The starting design was a nanobody modelled against a bacterial gamma carbonic anhydrase family protein. Structures and outcomes alike were computed rather than measured, with each change in binding reflecting how a variant's predicted interface was rated. Numbering is sequential along each chain, with no antibody scheme.

Target: MILEYKGHRPKIGKNVFIAPTAVVIGKVDVGDNASIWYGSVIRGDRDTITIGENVNIQDNCILHTDPGQPVVIGDGATVGHAAVVHGCTVEKNSLIGIQAVVLNGAVIKEGSVVGSGAVVREGQRVGPFHLVAGVPAKLKKELDKSILRQHAGTTETYRQLAAEHRRIHSPVAGRAQRGEKNRGS

Starting nanobody: EVQLVESGGGLVQPGGSLRLSCAASRFTELSLFMYWVRQAPGKGLEWVSEIHVASGTTKYPDSVKGRFTISRDNAKNTLYLQMNSLRPEDTAVYYCAAFQIVMRFGGISFFEYRGQGTLVTVSS

The predicted pose of the binder on its target:
């Protein structure tokens, strides 16, 4: 669902996939070729949320803000399932792991990786090219720039999945899929 | 299952050379670092070399830079440490180690592995 809040409607780029159960509301900009997956809530009602090109926001993520604490997600970043990204900056080509939490004022610099289940504290600076993990998140490894090639595989997979899932929700594909599910399931 | 097995340790005189080997049983990874750490008697672990498997990039601390060289034979999954100009303070148990990052469609985990070690003694 794409919703207006106090006169602010989300701006959606070209070739963006937004799952039917995702909620995108208020001061939100979504770059070209981004994907926002099932059950995610992108709520730009206290400050802005900017999502770059080729970003994937996986299932059940929460992106939210506080006054003076916008969310900025740089191009090519991945936000893993059920992550919470609150009032912070995630620079280009960074990976936020499944169920990670990134809090107000934090900066995840280019090419950095937040391990699954980690908590990045308010104002914490990570990277560039760091792996951090744990609660609170601490440096585990300085990464090689070749990590970008590995991350590109995830980004490409989600672009392909977005195209497939977009077809499932089209009026023609929806009728065919409903018929098959009723028979084969 | 990942296994790391070191070999090549032994007794060597100061100024001598020694080459350590580490046989890796199996790795399936794009984000793999391999490295050598050592533990001198009564001391903690000290990092002495690292190689990023995919890029071939190497790193060394100042204590061994110019004397130690890490390398890998990709075909054999074998890591080497060439140690030259050895000193008595290089006496330690040397461990082969690996740090693997697994990225599965947004899931990010890391794993650390270390072998049993091989003893290097630098002594007259």
């Amino acid at each position: 669902m794409i919703l207006e809040y106090k006169g602010h409607r989300p701006k959606i780029g070209k070739n963006v996939f937004i799952a039917p159960t995702a909620v995108v509301i208020g001061k939100v900009d979504v770059g070209d070729n981004a994907s926002i997956w099932y059950g995610s809530v992108i709520r730009g009602d206290r400050d802005t949320i900017t999502i770059g090109e080729n970003v994937n926001i996986q299932d059940n993520c929460i992106l939210h803000t506080d006054p003076g604490q916008p969310v900025v997600i740089g191009d090519g970043a991945t936000v893993g399932h059920a992550a919470v990204v609150h009032g912070c900056t995630v620079e280009k080509n960074s990976l936020i792991g499944i169920q990670a939490v990134v809090l107000n004022g934090a900066v995840i610099k280019e090419g950095s990786v937040v391990g699954s289940g980690a908590v990045v504290r308010e104002g914490q600076r990570v990277g560039p090219f760091h792996l951090v993990a744990g609660v609170p998140a601490k440096l585990k490894k300085e990464l090689d720039k070749s990590i970008l090639r590995q991350h590109a595989g995830t980004t490409e997979t989600y672009r392909q999945l977005a195209a497939e899932h977009r077809r499932i929700h089209s009026p023609v594909a929806g009728r065919a899929q409903r018929g098959e599910k009723n028979r084969g399931s | 299952e990942v296994q790391l097995v070191e070999s090549g340790g032994g007794l060597v005189q100061p100024g001598g050379s020694l080459r350590l080997s580490c046989a890796a049983s199996r790795f399936t990874e794009l984000s793999l670092f391999m490295y050598w750490v050592r533990q001198a008697p009564g001391k903690g672990l000290e990092w002495v070399s690292e190689i990023h498997v995919a890029s071939g990039t190497t790193k060394y601390p100042d204590s061994v830079k110019g004397r130690f060289t890490i390398s890998r034979d990709n075909a054999k999954n074998t890591l080497y440490l060439q140690m030259n100009s050895l000193r008595p303070e290089d006496t330690a148990v040397y461990y082969c180690a690996a740090f693997q990052i697994v990225m599965r469609f947004g899931g990010i985990s890391f794993f650390e592995y270390r072998g049993q070690g091989t003893l290097v003694t630098v002594s007259s």

The nanobody's CDR3 lay across a largely nonpolar target surface that included L95, I98, V113 and L131, and reached a helix at Q150 and T157. CDR1 and CDR2 met the more polar target stretch from K141 to S146, where binder E50 formed a salt bridge with K141, and binder S55 and T57 hydrogen-bonded to D144. Each candidate was made from, and compared with, the best design so far, called the parent sequence.

The first candidate carried F33->Y in CDR1, where phenylalanine rested against target K141, L143 and D144. It was a better predicted binder and became the parent sequence. Tyrosine still lay against K141 and D144 and added a hydrogen bond to the D144 backbone. Its hydroxyl probably supplied a polar anchor while preserving the aromatic packing.

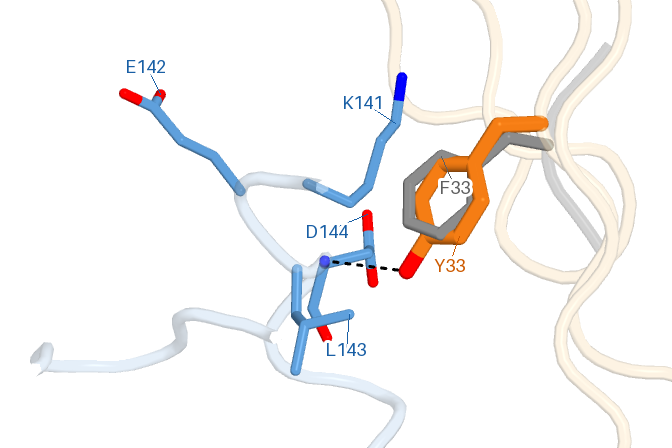
F33->Y beside target K141 to D144, with the old side chain gray, the new one orange and target residues blue. Here and below, any dashes link polar atoms that lie close in one sampled model; some don't hold up in repeat predictions, and the text doesn't count them.

G106->R replaced a CDR3 glycine whose backbone hydrogen-bonded to that of target I98. The candidate ranked worse and was set aside. Arginine only grazed I98, and the bond was gone. Glycine permits close approaches and unusual backbone angles, either of which this bond may have needed.

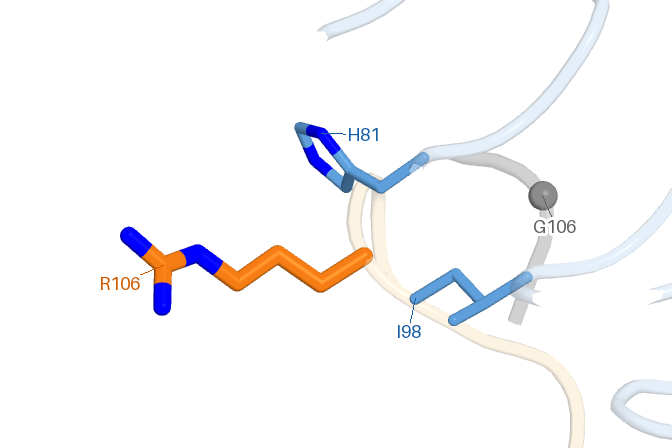
G106->R near target H81 and I98, with the old binder overlaid on the new pose.

Y35->V changed a CDR1 tyrosine that had no consistent contact with the target. The edit was predicted to be severely damaging and was dropped. The nanobody could no longer be placed reliably. Direct contacts do not explain this, though the tyrosine may have supported the binding loops.

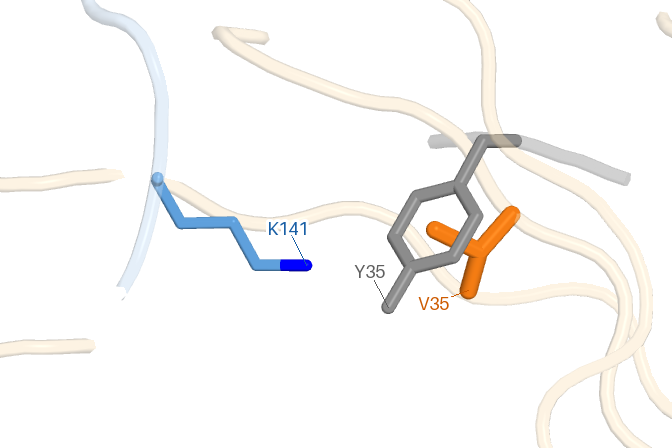
Y35->V with target K141 nearby.

In CDR3, F105->I exchanged a phenylalanine that leaned on target T157 and hydrogen-bonded through its backbone to target Q58. This was a far poorer predicted binder, so phenylalanine stayed. Isoleucine touched T157 and Y158 but lacked the Q58 bond. A branched aliphatic side chain may fit this helix face less well than a flat ring.

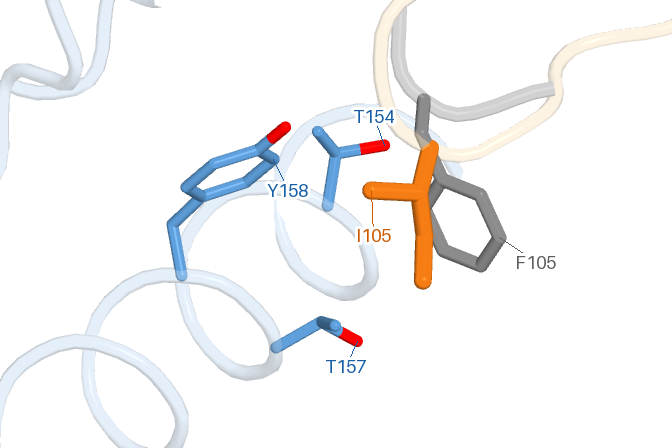
F105->I beside target T154, T157 and Y158.

Y33->G/T57->D/I101->F touched all three loops. Binder Y33 and T57 both hydrogen-bonded to target D144, while I101 sat against target L131. The combination ranked far worse and was discarded, having no dependable binding pose. Losing a ring, placing an acid near D144 and crowding L131 were all plausible costs, but they could not be separated.

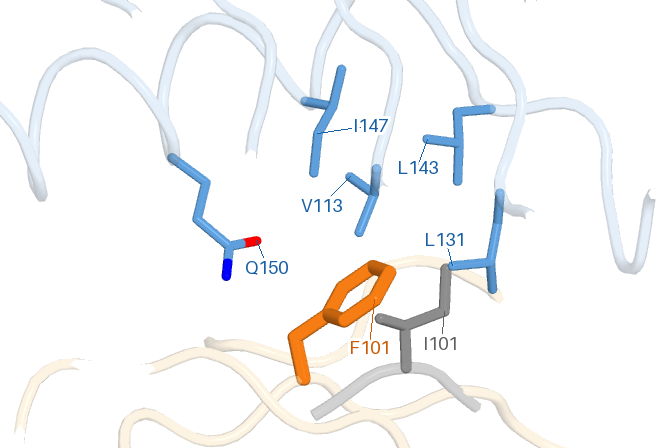
I101->F among target V113, L131, L143, I147 and Q150.

Y33->W/F99->M/F105->T altered three aromatic residues: Y33 by target K141 and D144, F99 on target L131, K140 and K141, and F105 by target Q58 and T157. Together the edits were predicted to impair binding greatly, and none was kept. The modelled placement was too uncertain to show which change of shape mattered.

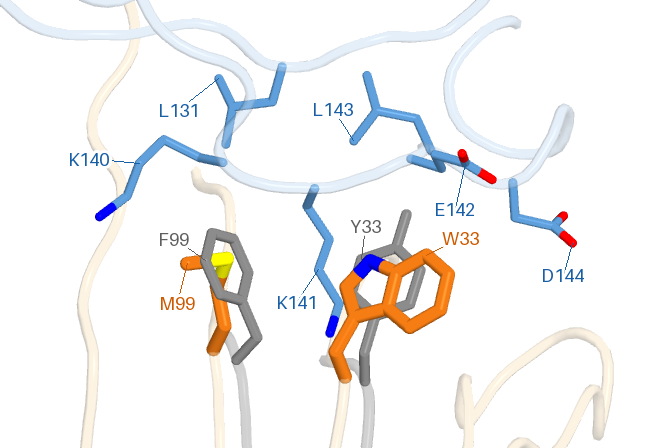
Y33->W and F99->M near target L131 and K140 to D144.

I108->V shortened a CDR3 side chain that met target L95, V113 and G115, at a position whose backbone bonded to target S116. The edit was predicted to improve binding and entered the parent sequence. Valine gave up L95, retained the other contacts and added a backbone-to-backbone hydrogen bond with S116. The smaller side chain probably let the main chains settle closer.

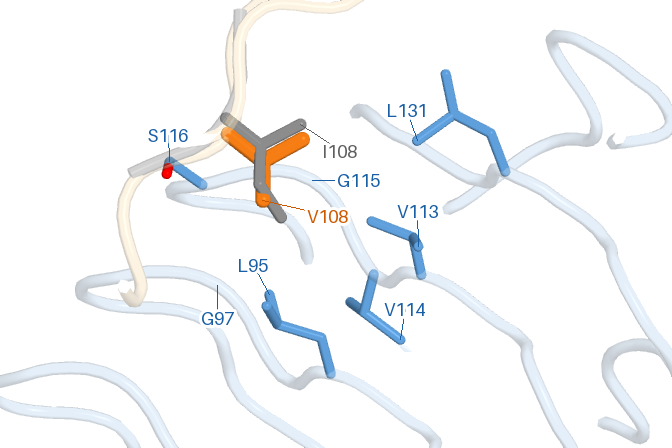
I108->V beside target L95, V113, G115 and S116.

Next came Y33->W/G106->Q/V108->N, at positions that hydrogen-bonded to target D144, I98 and S116, respectively. The candidate was a much poorer predicted binder and went no further. No trustworthy pose emerged. Replacing the glycine had already been costly, and polar asparagine may have suited target V113 poorly, but no edit could be singled out.

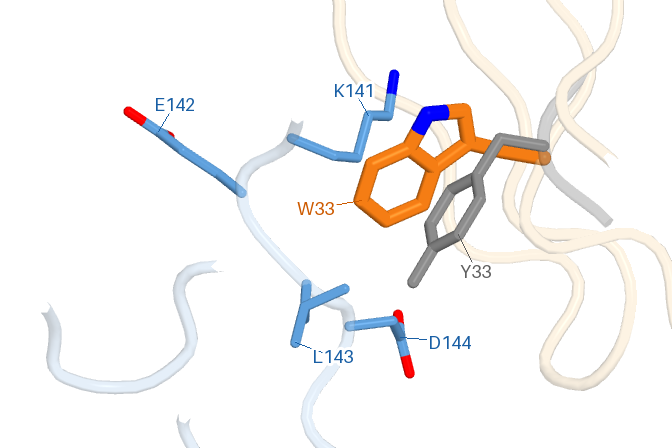
Y33->W near target K141 to D144, with the variant overlaid on the earlier design's pose.

I101->L moved the branch point of a CDR3 side chain resting on target L131. It was predicted to be tolerated, with about the same rank, and the parent sequence was unchanged. Leucine also rested on L131, and elsewhere binder K59 regained a salt bridge with target E142. This nonpolar contact seemed to accept either shape.

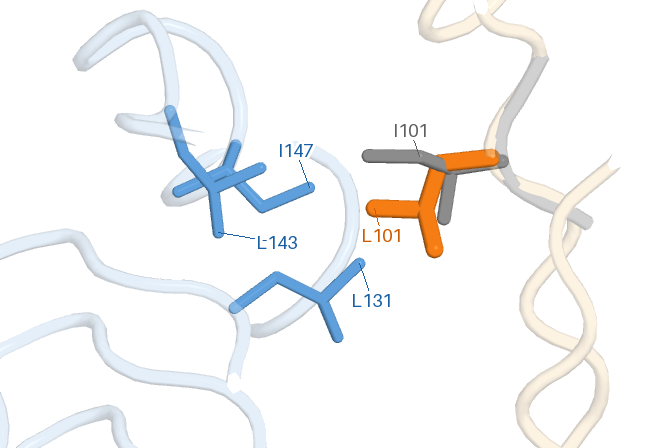
I101->L beside target L131, L143 and I147.

F105->M/G107->L/F110->G lay wholly within CDR3. F105 contacted target Q58 and T157, G107 brushed target I98 and S116, and F110 covered target L131, A133 and K140. The set was predicted to diminish binding sharply and was rejected. Methionine kept the old contacts and added Y158, and leucine pressed against I98, but position 110 lost its hold and binder F99 left K140. Removing the F110 ring was a likely cost, although it was not tested alone.

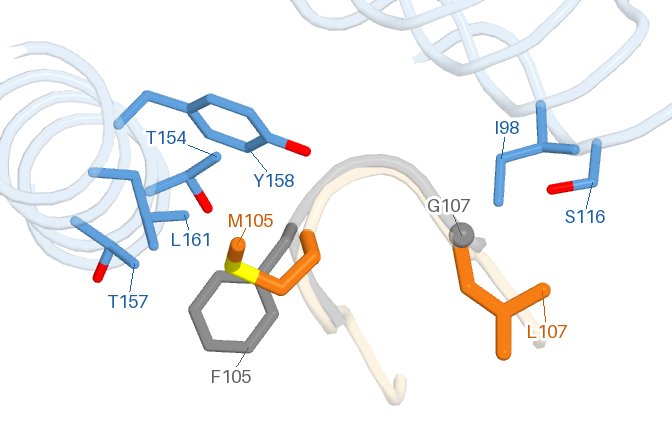
F105->M and G107->L near target I98, S116, T157 and Y158.

In L30->G/I101->L/M103->I, the CDR1 leucine had no lasting target contact, I101 touched target L131, and M103 lay against target V113 and I147. This candidate ranked better, and all three edits passed into the parent sequence. G30 remained out of contact and L101 stayed on L131, while I103 met V113 and Q150 and hydrogen-bonded to Q150 through its backbone. Elsewhere, binder F105 gained target Y158, binder S31 lost its bond to Q150, and binder F99 left target K140. Since I101->L alone had been neutral, the gain probably involved the other edits or the combination.

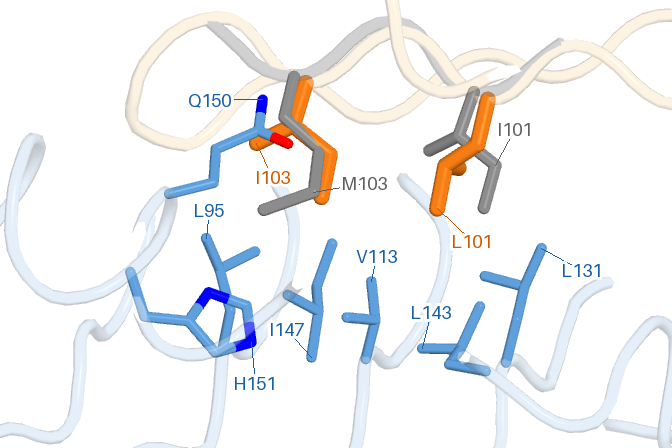
M103->I and I101->L among target V113, L131, I147 and Q150.

L32->T put a small polar residue at a CDR1 position with no stable target contact. Predicted binding was essentially unchanged, and the edit was not adopted. Threonine made no stable contact either. Binder L101 picked up target L143 while I103 lost its bond to target Q150, shifts that may have offset each other.

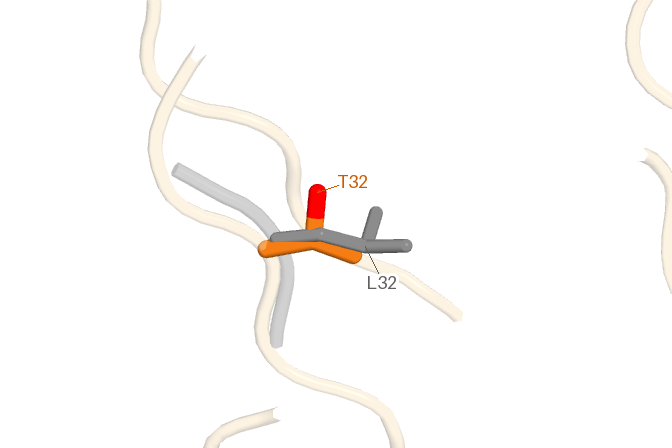
L32->T, with no target residue close enough to be drawn.

I103->V trimmed the CDR3 residue lying against target V113 and Q150. It ranked about level with the parent sequence, which kept isoleucine. Valine preserved the backbone bond to Q150 but packed against target L95 instead, and binder L101 reached target L143. This patch apparently accommodated either branched side chain.

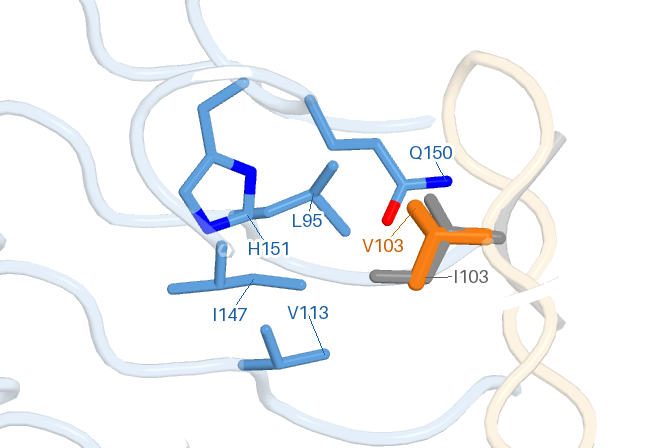
I103->V near target L95, V113 and Q150.

Y33->F/F99->Y/G106->D edited the tyrosine bonded to target D144, the ring on target L131 and K141, and the glycine paired with target I98. It was predicted to be highly damaging and was abandoned. No reliable pose was found. Losing the Y33 hydroxyl and the glycine were both plausible causes, given the earlier single edits, while the effect of F99->Y remained unknown.

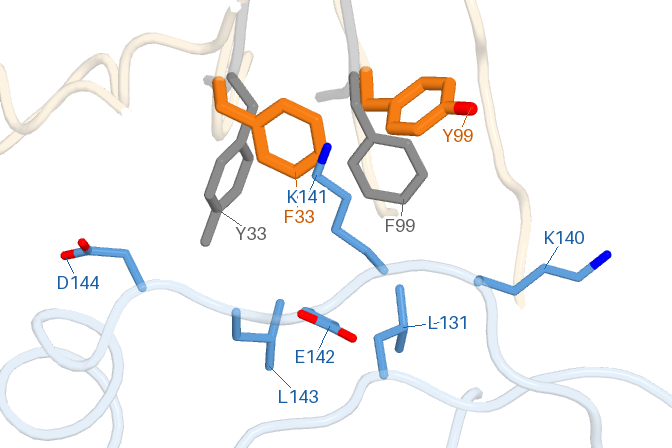
Y33->F and F99->Y near target L131, K141 and D144, with the variant overlaid on the earlier design's pose.

F99->M/G106->S/V108->I changed the same ring and glycine, along with the valine on target V113 and G115. The candidate ranked far worse, leaving the parent sequence in place. Its position on the target was uncertain. Even serine may have been too much at position 106, but the candidate also lost an aromatic ring and reversed a favorable edit.

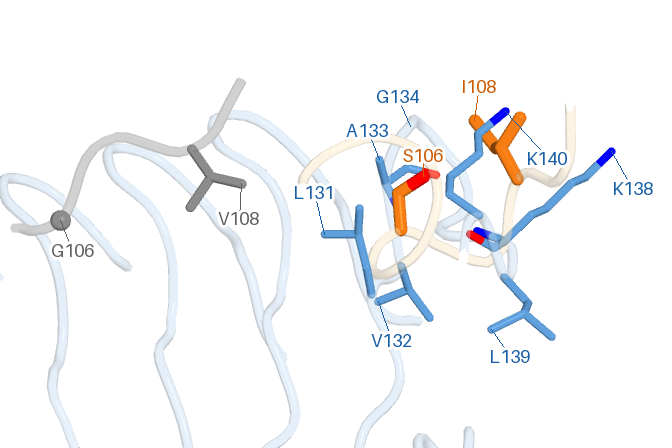
V108->I and G106->S with target L131 to G134 and K138 to K140, the variant overlaid on the earlier design's pose.

F105->W enlarged the ring that now lay along target T154, T157 and Y158. The edit was predicted to be tolerated without clear gain, so it was not carried forward. Tryptophan rested on T157 and made a backbone hydrogen bond to target Q58. Set beside the isoleucine result, this suggested that a large aromatic ring mattered more than its exact outline.

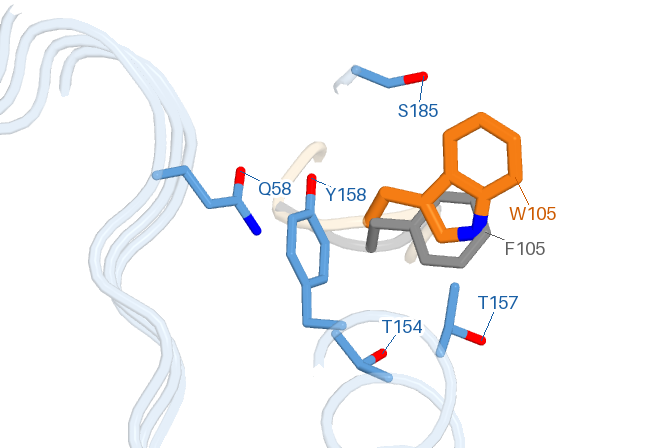
F105->W beside target Q58, T154, T157 and Y158.

Y33->K/F105->H/F110->Y replaced the rings lying on target K141, L143 and D144, on the target helix, and on target L131, A133 and K140, respectively. The result was a poorer predicted binder and was not retained. Lysine bonded to the backbone of target E142, histidine only skimmed its neighbors, and tyrosine preserved the contacts of F110. Binder E50 lost its salt bridge to K141, and T57 its bond to D144. The contacts pointed toward positions 33 and 105 without isolating either.

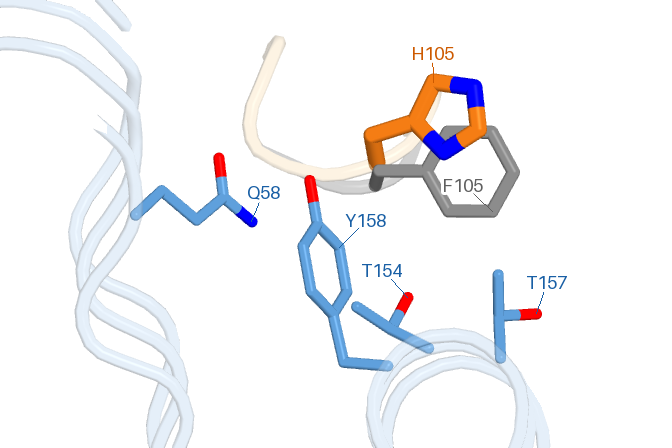
F105->H beside target Q58, T154, T157 and Y158.

G106->Y placed an aromatic ring on the residue whose backbone paired with target I98. It was predicted to impair binding severely, and glycine remained. Tyrosine scarcely reached I98 and the hydrogen bond disappeared, although binder L101 and I103 gained contact with target L143 and I147, respectively. As with arginine, a bulky side chain probably kept the backbones apart.

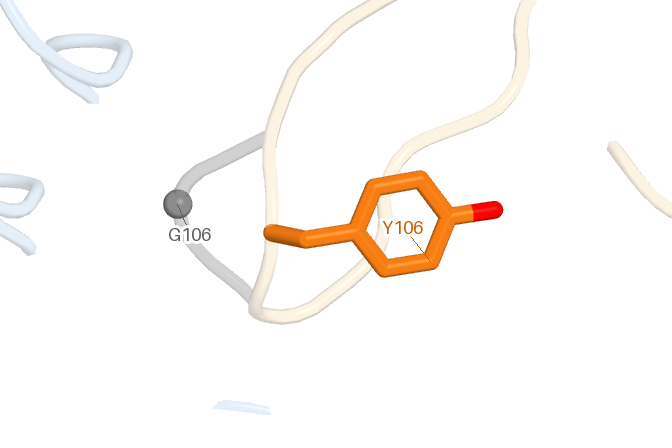
G106->Y with the old binder overlaid on the new pose and no target residue close enough to be drawn.

The best design overall carried L30->G/F33->Y/I101->L/M103->I/I108->V. It was a far better predicted binder than the start, with a confidently modelled interface.

Final nanobody: EVQLVESGGGLVQPGGSLRLSCAASRFTEGSLYMYWVRQAPGKGLEWVSEIHVASGTTKYPDSVKGRFTISRDNAKNTLYLQMNSLRPEDTAVYYCAAFQLVIRFGGVSFFEYRGQGTLVTVSS

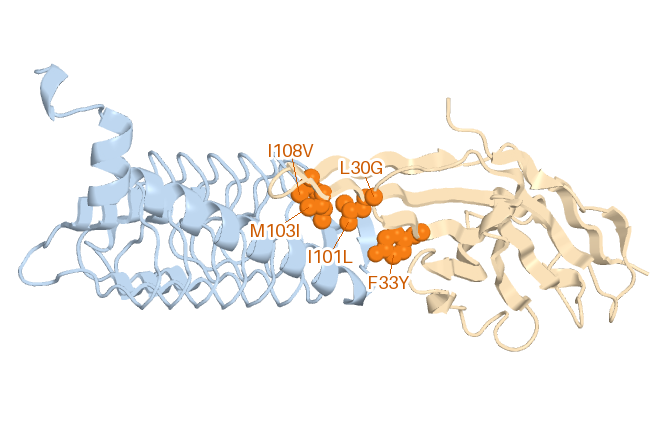
The whole final complex, with the target pale blue, the binder pale orange and side chains that differ from the start as orange spheres.

Against this target, the predictions favored a nonpolar CDR3 whose backbone could approach closely. That meant glycine at binder position 106 to pair with target I98, and compact valine at 108 over target V113, G115 and S116. Position 105 suited phenylalanine or tryptophan against the target helix, while 101 accepted leucine or isoleucine and 103 isoleucine or valine. Binder F99 and F110 covered the area around target L131, though neither was edited alone. At the polar edge, the favored arrangement had tyrosine at 33 bonding to the target D144 backbone, binder H52, S55 and T57 also engaging D144, and binder E50 pairing with target K141.

The predictions argued against bulky side chains at 106, isoleucine at 105 and combinations that removed interface rings. They also favored keeping binder Y35, a reminder that a residue without direct target contacts is not necessarily free to change.